# Mutations in a minibinder for a Pleurodeles waltl peptidase A2 domain-containing protein

Target, a peptidase A2 domain-containing protein from Pleurodeles waltl (possibly a single domain): MEDHFVLSLKEKVSCTNKFDTEKTRKGINCTEIDKEPYIPPDCEIVIDGLNVKVLADSGSPYTILSDQFFNENWDDKKLEPNDVKVYGFGGKEIDMLGFFIADIKFLNRSIIGKVYVAIDGLHVIGWRHQKKMGMVLNPNAKNPVYLSDNI

Starting minibinder, 89 residues: SRRFRRLTREERRRLLSGALFAARRFLESGSEESEEELIEALIEVRDSLRDEGKDGEAEFYQEMIENARERVERLVGFLEDELEEIEEQ

This is the structural model for those sequences.
Amino acid sequence: MEDHFVLSLKEKVSCTNKFDTEKTRKGINCTEIDKEPYIPPDCEIVIDGLNVKVLADSGSPYTILSDQFFNENWDDKKLEPNDVKVYGFGGKEIDMLGFFIADIKFLNRSIIGKVYVAIDGLHVIGWRHQKKMGMVLNPNAKNPVYLSDNI
Amino acid sequence: SRRFRRLTREERRRLLSGALFAARRFLESGSEESEEELIEALIEVRDSLRDEGKDGEAEFYQEMIENARERVERLVGFLEDELEEIEEQ
């Protein structure tokens, strides 16, 4: 059987990997909470020379872009046949169209890796790529994604 | 449709492991001998991908063959990710 990775994808929601009800958030007095609201970590990376804002804390091992973004920006690239199965929240399979191999850069670090394209996919940087680049997440920082000094 | 040769999971693991080993040796030594060994391993991977009809992936390895000295560090990272994916299947 094929190995599967469950990916928690939400349509541009602010609460990654949390299953808080929207009622609970709306019913809780947000004005009494700590001084700054939680903002899910995102960052700007460069994929084959193009700046892309991606979610860094999605639980995905894979880097994923939407089909619309891919088609708008790389109409001369051909996708390789998809080779992974990805499941979103609730176990629904994500419609993966394929991948291309790209240079992926964040700040002064760069790697080469597969970038997957999914129908209506959220833009995420996969944790394998984050590991290779030495990305660190600090949700309390103004810029919550930065590079480790040990890389 | 054209009939393509498919590699087994174990054959793919063996090819990629050989390339990774050669890439790490070249990254460590920088020698002409280790570069030649890496290129030979990459050619084998490229050719197997072509036999499978995976022409875009084969082109990536062709680029690595042509730029091995410049790109070996990133190639090591890429191969590590590929092997991790195979182990998780």

The site on the target comprised strand residues (Phe99, Ile101, Asp103 and Ser110 to Lys114), helical residues (Arg128, His129 and Lys132) and loop residues (Tyr62, Glu80, Asp83 and Val84). The starting binder met it with helix 3, laying Phe60, Arg74 and Phe78 against the strands and extending glutamates toward the target's Lys114, Arg128 and Lys132.

All structures and binding effects here were model predictions, and experiments might show otherwise. Each variant was built on, and compared with, the best design so far, termed the baseline.

## 1. G56H and E82Y

Predicted affinity was severely compromised by G56H with E82Y. Binder Gly56 had only grazed target Glu80, while binder Glu82 had formed a salt bridge with target Lys114. The variant could not be placed reliably on the target. Either added bulk or the lost charge could have been responsible, and neither mutation was kept.

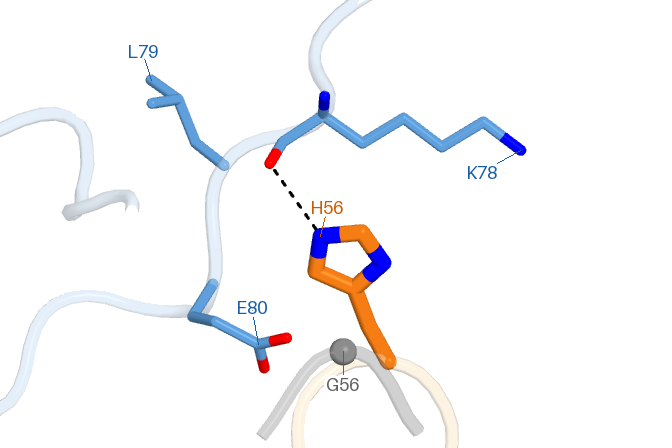
G56H beside target Lys78, Leu79 and Glu80, with the old residue in gray, the new one in orange and the target's residues in blue. Here and below, any dashes link polar atoms that lie close in one sampled model; the discussion ignores those that don't recur across predictions.

## 2. F78G

F78G likely made the binder much looser than the baseline. Binder Phe78 had rested on target Ile101, Ile112, Gly113 and Lys114, and with glycine no dependable complex emerged. Removing the ring presumably uncovered this largely nonpolar patch, and glycine also tends to destabilize helices. Phe78 was retained.

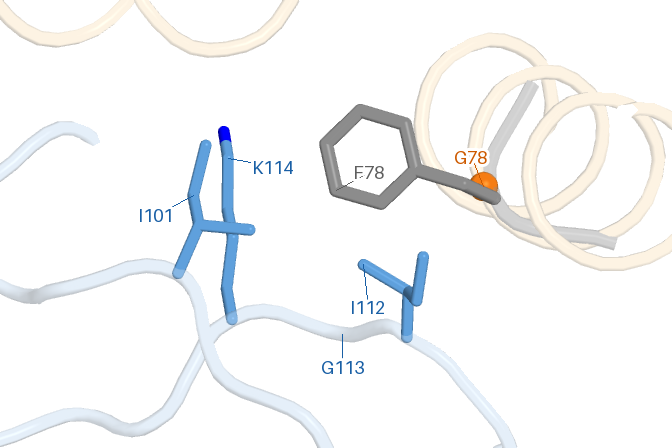
F78G, laid onto the earlier design's pose, with target Ile101, Ile112, Gly113 and Lys114.

## 3. R74Q

R74Q produced much tighter predicted binding. Binder Arg74 had formed a salt bridge with target Asp103 and lain against Ile111 and Ile112. Glutamine kept the Ile112 contact and hydrogen-bonded to target Ser110. Meanwhile, binder Arg71 took over the Asp103 bridge and reached Ile112, and binder Glu57 met target Glu80. The smaller side chain may have let the helix settle more favorably against the strands. This variant became the baseline.

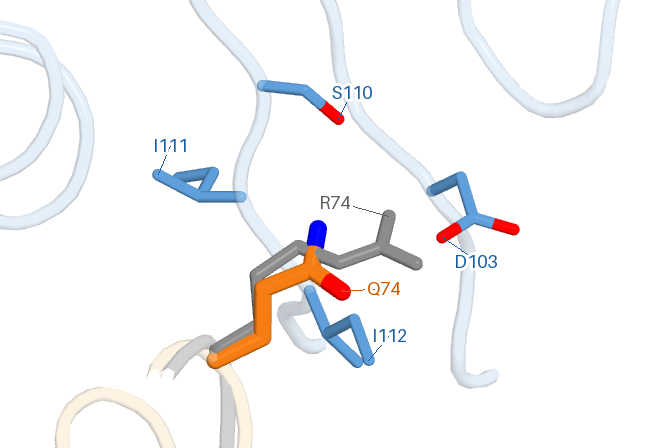
R74Q with target Asp103, Ser110, Ile111 and Ile112.

## 4. L20A

L20A rendered the binder neither more nor less potent in the prediction. Neither residue at this helix 1 position made lasting contact with the target. A backbone hydrogen bond from binder Gly56 to target Glu80 disappeared without evident cost. The baseline was unchanged.

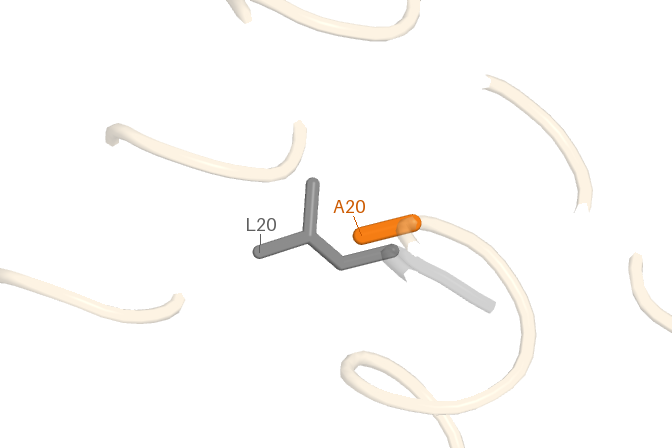
L20A, with no target residue near enough to be drawn.

## 5. R71K

For the R71K variant, the interface was predicted to bind about as well as before. Lysine preserved the positive charge but lost the contacts of binder Arg71 with target Asp103 and Ile112. Those contacts therefore seemed dispensable, although Arg71 stayed in the baseline.

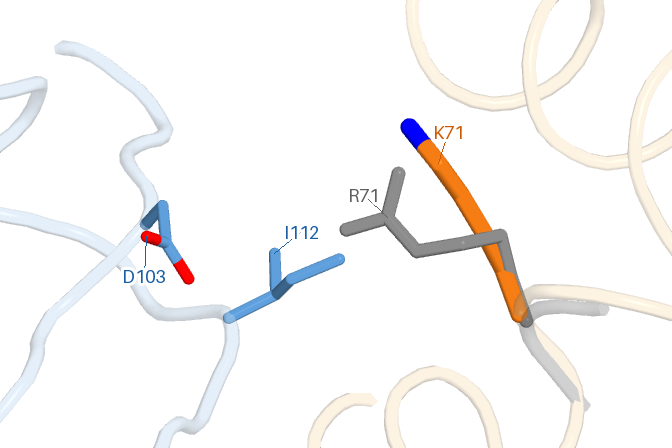
R71K with target Asp103 and Ile112.

## 6. D81E

D81E was assessed as a large loss in predicted binding. Binder Asp81 had formed a salt bridge with target Lys132, whereas glutamate lay against target Arg128 instead. Binder Glu85 also lost its hydrogen bond to target Tyr62. One extra methylene may have carried the charge away from its partner, making a conservative substitution costly. It was discarded.

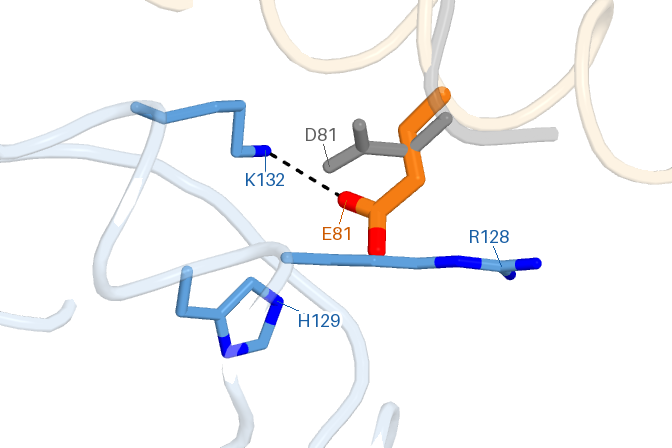
D81E with target Arg128, His129 and Lys132.

## 7. E57Y and F78L

Computed affinity fell sharply with E57Y and F78L. Binder Glu57 had touched target Glu80 and Phe99 and paired with Lys114, despite sitting near the like charges of Glu80 and Asp83. Binder Phe78 had covered target Ile101, Ile112 and Gly113. The variant had no trustworthy binding arrangement. Leucine may have covered that patch poorly, but its effect could not be separated from that of the tyrosine. Both were dropped.

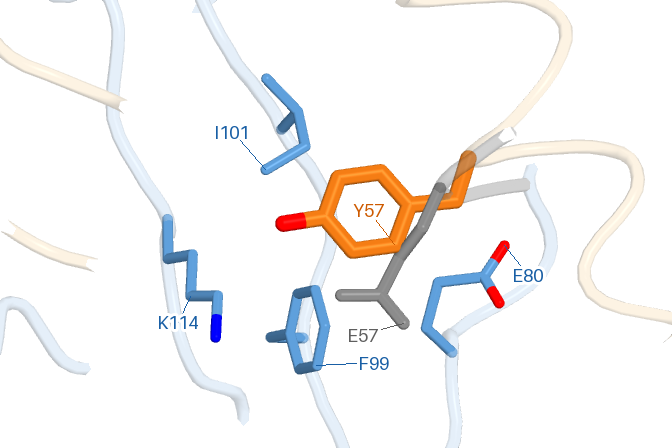
E57Y with target Glu80, Phe99, Ile101 and Lys114.

## 8. G56Y

G56Y likely made the binder looser. Tyrosine kept the backbone hydrogen bond from binder position 56 to target Glu80 and added side-chain contact with target Lys78 and Glu80. Binder Glu57 gained a backbone hydrogen bond to the same glutamate. Farther along the helix, however, binder Glu85 lost its bond to target Tyr62 and approached the like charge of Asp83. Bulk at one end of the interface may have disturbed the other, and Gly56 was retained.

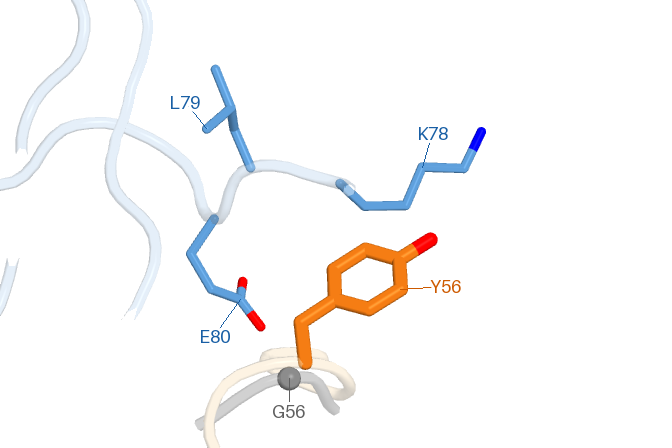
G56Y with target Lys78, Leu79 and Glu80.

## 9. R71F

R71F produced far looser modelled binding. Binder Arg71 had engaged target Asp103 and Ile112, but with phenylalanine the binder's position became uncertain. Lysine had given up the same contacts harmlessly, so the likelier cause was a rigid, uncharged ring beside the aspartate. The mutation was not kept.

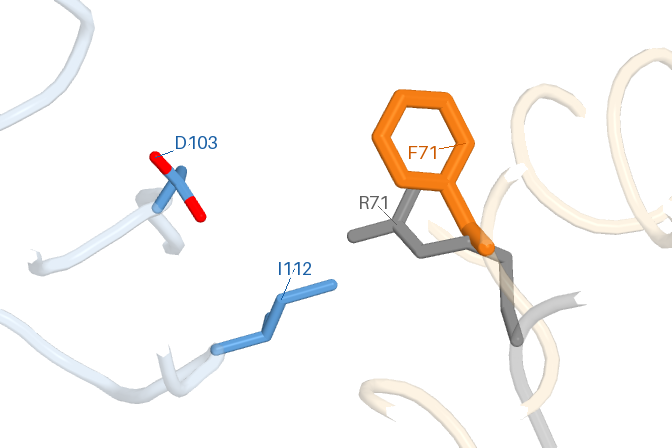
R71F with target Asp103 and Ile112.

## 10. F78R

F78R rendered the binder much less potent in the model. With arginine replacing the ring that had covered target Ile101, Ile112 and Gly113, no convincing complex was obtained. A charged group was probably ill suited to this nonpolar surface, particularly next to target Lys114. Phe78 remained.

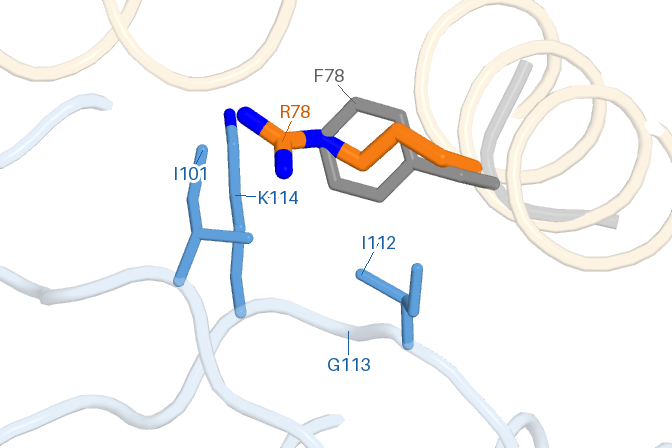
F78R, laid onto the earlier design's pose, with target Ile101, Ile112, Gly113 and Lys114.

## 11. Q74F

For the Q74F variant, the interface was expected to bind worse. Phenylalanine touched target Ser110, Ile111 and Ile112 but could not reproduce the hydrogen bond from binder Gln74 to Ser110. Binder Arg71 also lost contact with Ile112. Broader nonpolar contact apparently did not compensate for replacing a slender polar side chain, and Gln74 was kept.

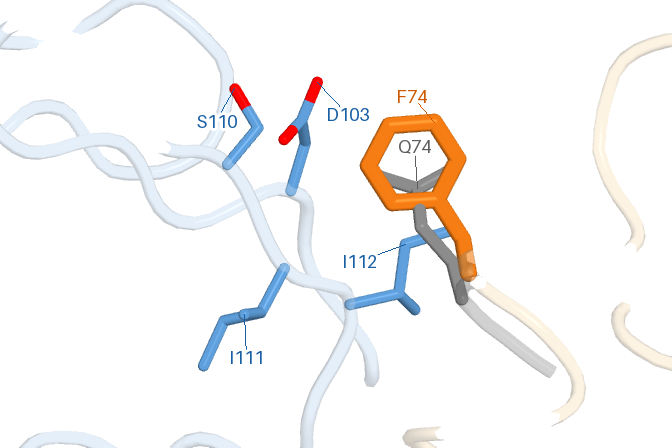
Q74F with target Asp103, Ser110, Ile111 and Ile112.

## 12. M64I and E84P

The verdict on M64I with E84P was a large predicted loss. Binder Met64 had rested against target Ile112, which isoleucine scarcely reached. At binder position 84, proline lost the glutamate's faint contact with target Arg128, and neighboring Glu85 lost its bonds to target Tyr62 and Arg128. Proline could have distorted the end of the helix, though poorer contact at position 64 may also have contributed. Neither mutation was adopted.

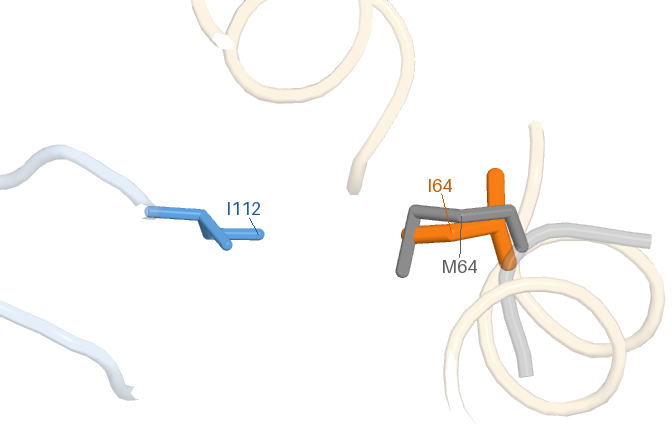
M64I with target Ile112.

## 13. D81L

Predicted affinity was improved by D81L. Binder position 81 exchanged its salt bridge with target Lys132 for contact with both Arg128 and Lys132. These residues have long aliphatic stems, which plausibly suited leucine better than either acidic side chain. The gain came even though binder Glu85 lost its bonds to target Tyr62 and Arg128 and moved near Asp83. This variant became the baseline.

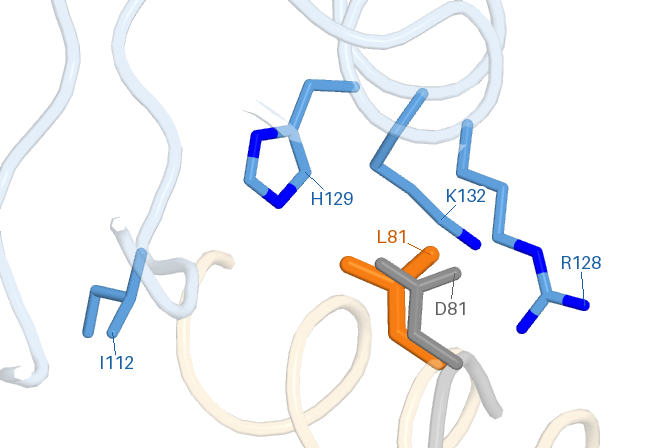
D81L with target Ile112, Arg128, His129 and Lys132.

## 14. Q74K

Q74K likely left the binder neither tighter nor looser. In this baseline, binder Gln74 showed only its contact with target Ile112. Lysine kept that contact, hydrogen-bonded to target Ser110 and formed a salt bridge with Asp103. Binder Leu81 and Glu85 gained contacts with target His129 and Arg128, respectively, while binder Gly56 and Met64 lost theirs with Glu80 and Ile112. These changes may have offset one another, and Gln74 stayed.

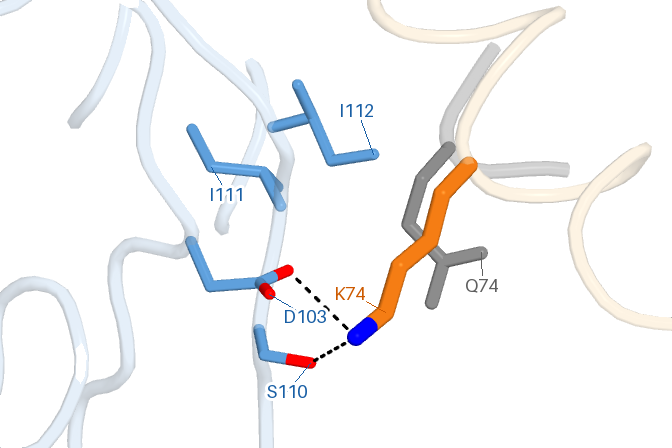
Q74K with target Asp103, Ser110, Ile111 and Ile112.

## 15. E63R and E88K

E63R with E88K produced tighter predicted binding. Binder position 63 had no persistent target contact before or after. Position 88 traded a salt bridge with target Arg128 for a hydrogen bond to Tyr62. Binder Glu84 now paired with Arg128, Glu85 regained Tyr62 and moved away from target Asp83, and Gln74 bonded to the backbone of target Ser110. Less crowding of negative charge on the binder may have helped, but neither mutation could be credited alone. Both entered the baseline.

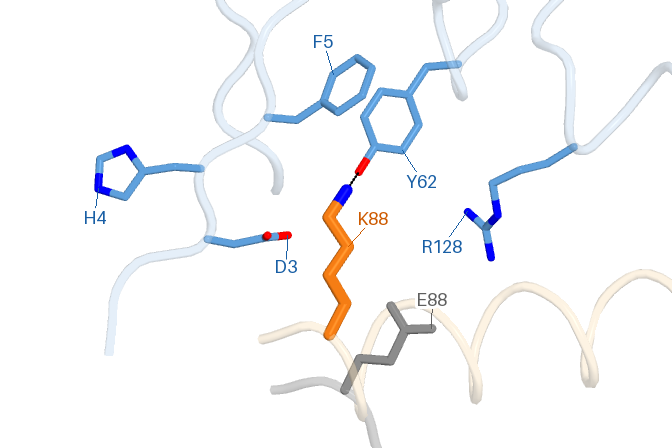
E88K with target Asp3, His4, Phe5, Tyr62 and Arg128.

## 16. F78Y and L81E

F78Y with L81E rendered the binder far less potent in the prediction. Tyrosine touched the same target residues as binder Phe78 had. Glutamate at position 81 still met target Lys132 and hydrogen-bonded to His129, but lost leucine's side-chain contact and backbone hydrogen bond with Arg128. Binder Lys88 also approached that like-charged arginine, and binder Glu82 no longer lay against target Lys114. Glutamate had already fared badly at position 81, making it a plausible cause, although the tyrosine hydroxyl could not be excluded. Both were discarded.

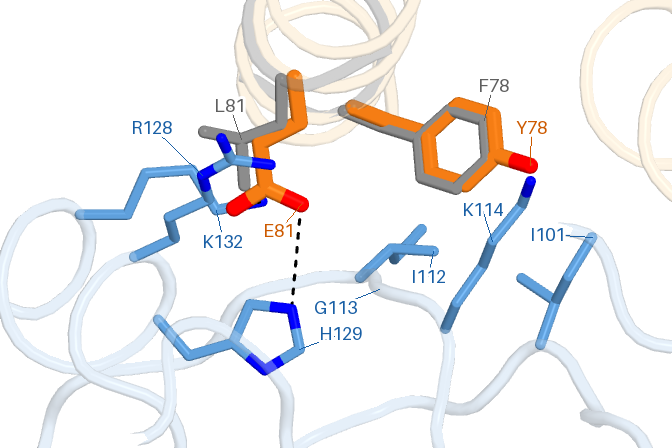
F78Y and L81E with target Ile101, Ile112, Gly113, Lys114, Arg128, His129 and Lys132.

## 17. R9H

For the R9H variant, computed binding was essentially no different. Neither residue at this helix 1 position engaged the target consistently. Binder Lys88 lost its hydrogen bond to target Tyr62, suggesting that this bond contributed little. The baseline stood.

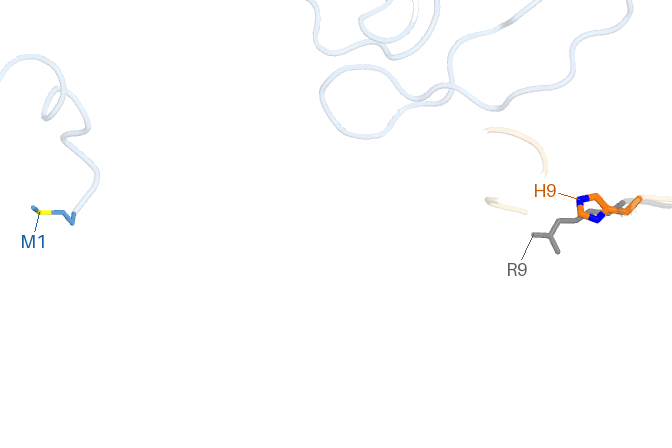
R9H with target Met1.

## 18. Q74W

Q74W was judged a large loss in predicted binding. Like binder Gln74, tryptophan hydrogen-bonded to target Ser110 and touched Ile112, but it lacked the bond to the serine's backbone. Binder Glu57 and Met64 lost contact with target Glu80 and Ile112, respectively. The bulky indole may have displaced the helix, and it was not kept.

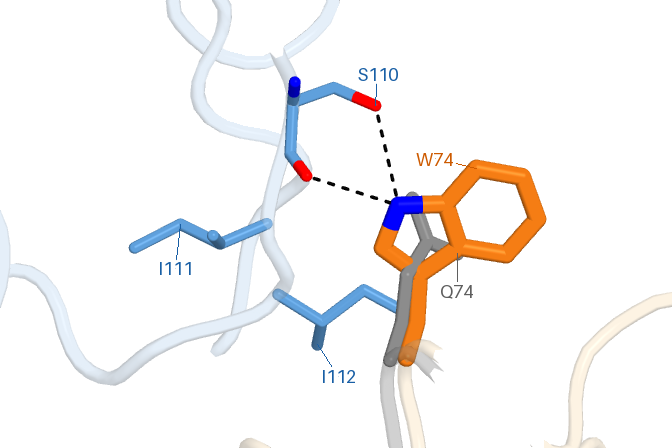
Q74W with target Ser110, Ile111 and Ile112.

## 19. Q74I

Modelled affinity was greatly compromised by Q74I. Isoleucine still touched target Ile112 but lost both the side-chain and backbone hydrogen bonds to Ser110. Binder Met64 and Arg71 also parted from Ile112. A branched, nonpolar side chain seemed a poor fit here, and Gln74 was retained.

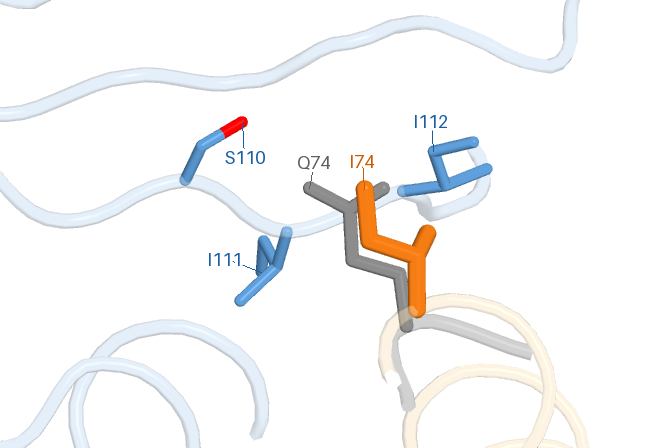
Q74I with target Ser110, Ile111 and Ile112.

## The final design and the target's preferences

The best design was variant 15, carrying E63R, R74Q, D81L and E88K. It was predicted to bind far better than the starting design, with a confidently modelled interface.

Final sequence: SRRFRRLTREERRRLLSGALFAARRFLESGSEESEEELIEALIEVRDSLRDEGKDGEAEFYQRMIENARERVEQLVGFLELELEEIEKQ

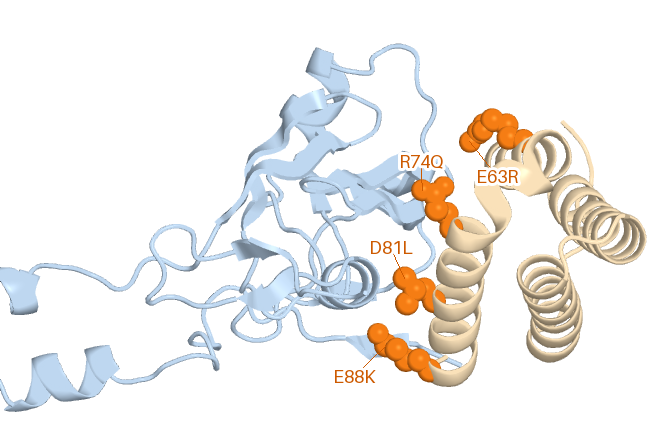
The final complex, with the target in pale blue, the binder in pale orange and the side chains that differ from the start as orange spheres.

The predictions favored a helix covering the target's nonpolar patch around Ile101 and Ile112 with binder Phe60, Met64 and Phe78. Position 78 appeared to need its phenylalanine: glycine and arginine were very damaging, while leucine and tyrosine appeared only in unfavorable double mutants. Beside target Ser110, binder position 74 did best with an unbranched, polar-tipped side chain smaller than arginine, namely glutamine or lysine. Position 71, near target Asp103, accepted arginine or lysine.

Against target Arg128 and Lys132, the predictions preferred leucine at binder position 81 to aspartate, with glutamate poorer still. Around it, binder Glu80, Glu82, Glu84 and Glu85 supplied salt bridges to target Lys132, Lys114 and Arg128, although none was tested alone. Arg63 and Lys88 were favored as a pair, and the helix 1 mutations made little difference.

The substitutions to avoid, on these predictions, were a bulky ring at binder position 56 or 71, aromatic or branched nonpolar residues at 74, glycine or arginine at 78, glutamate at 81, and isoleucine at 64 combined with proline at 84.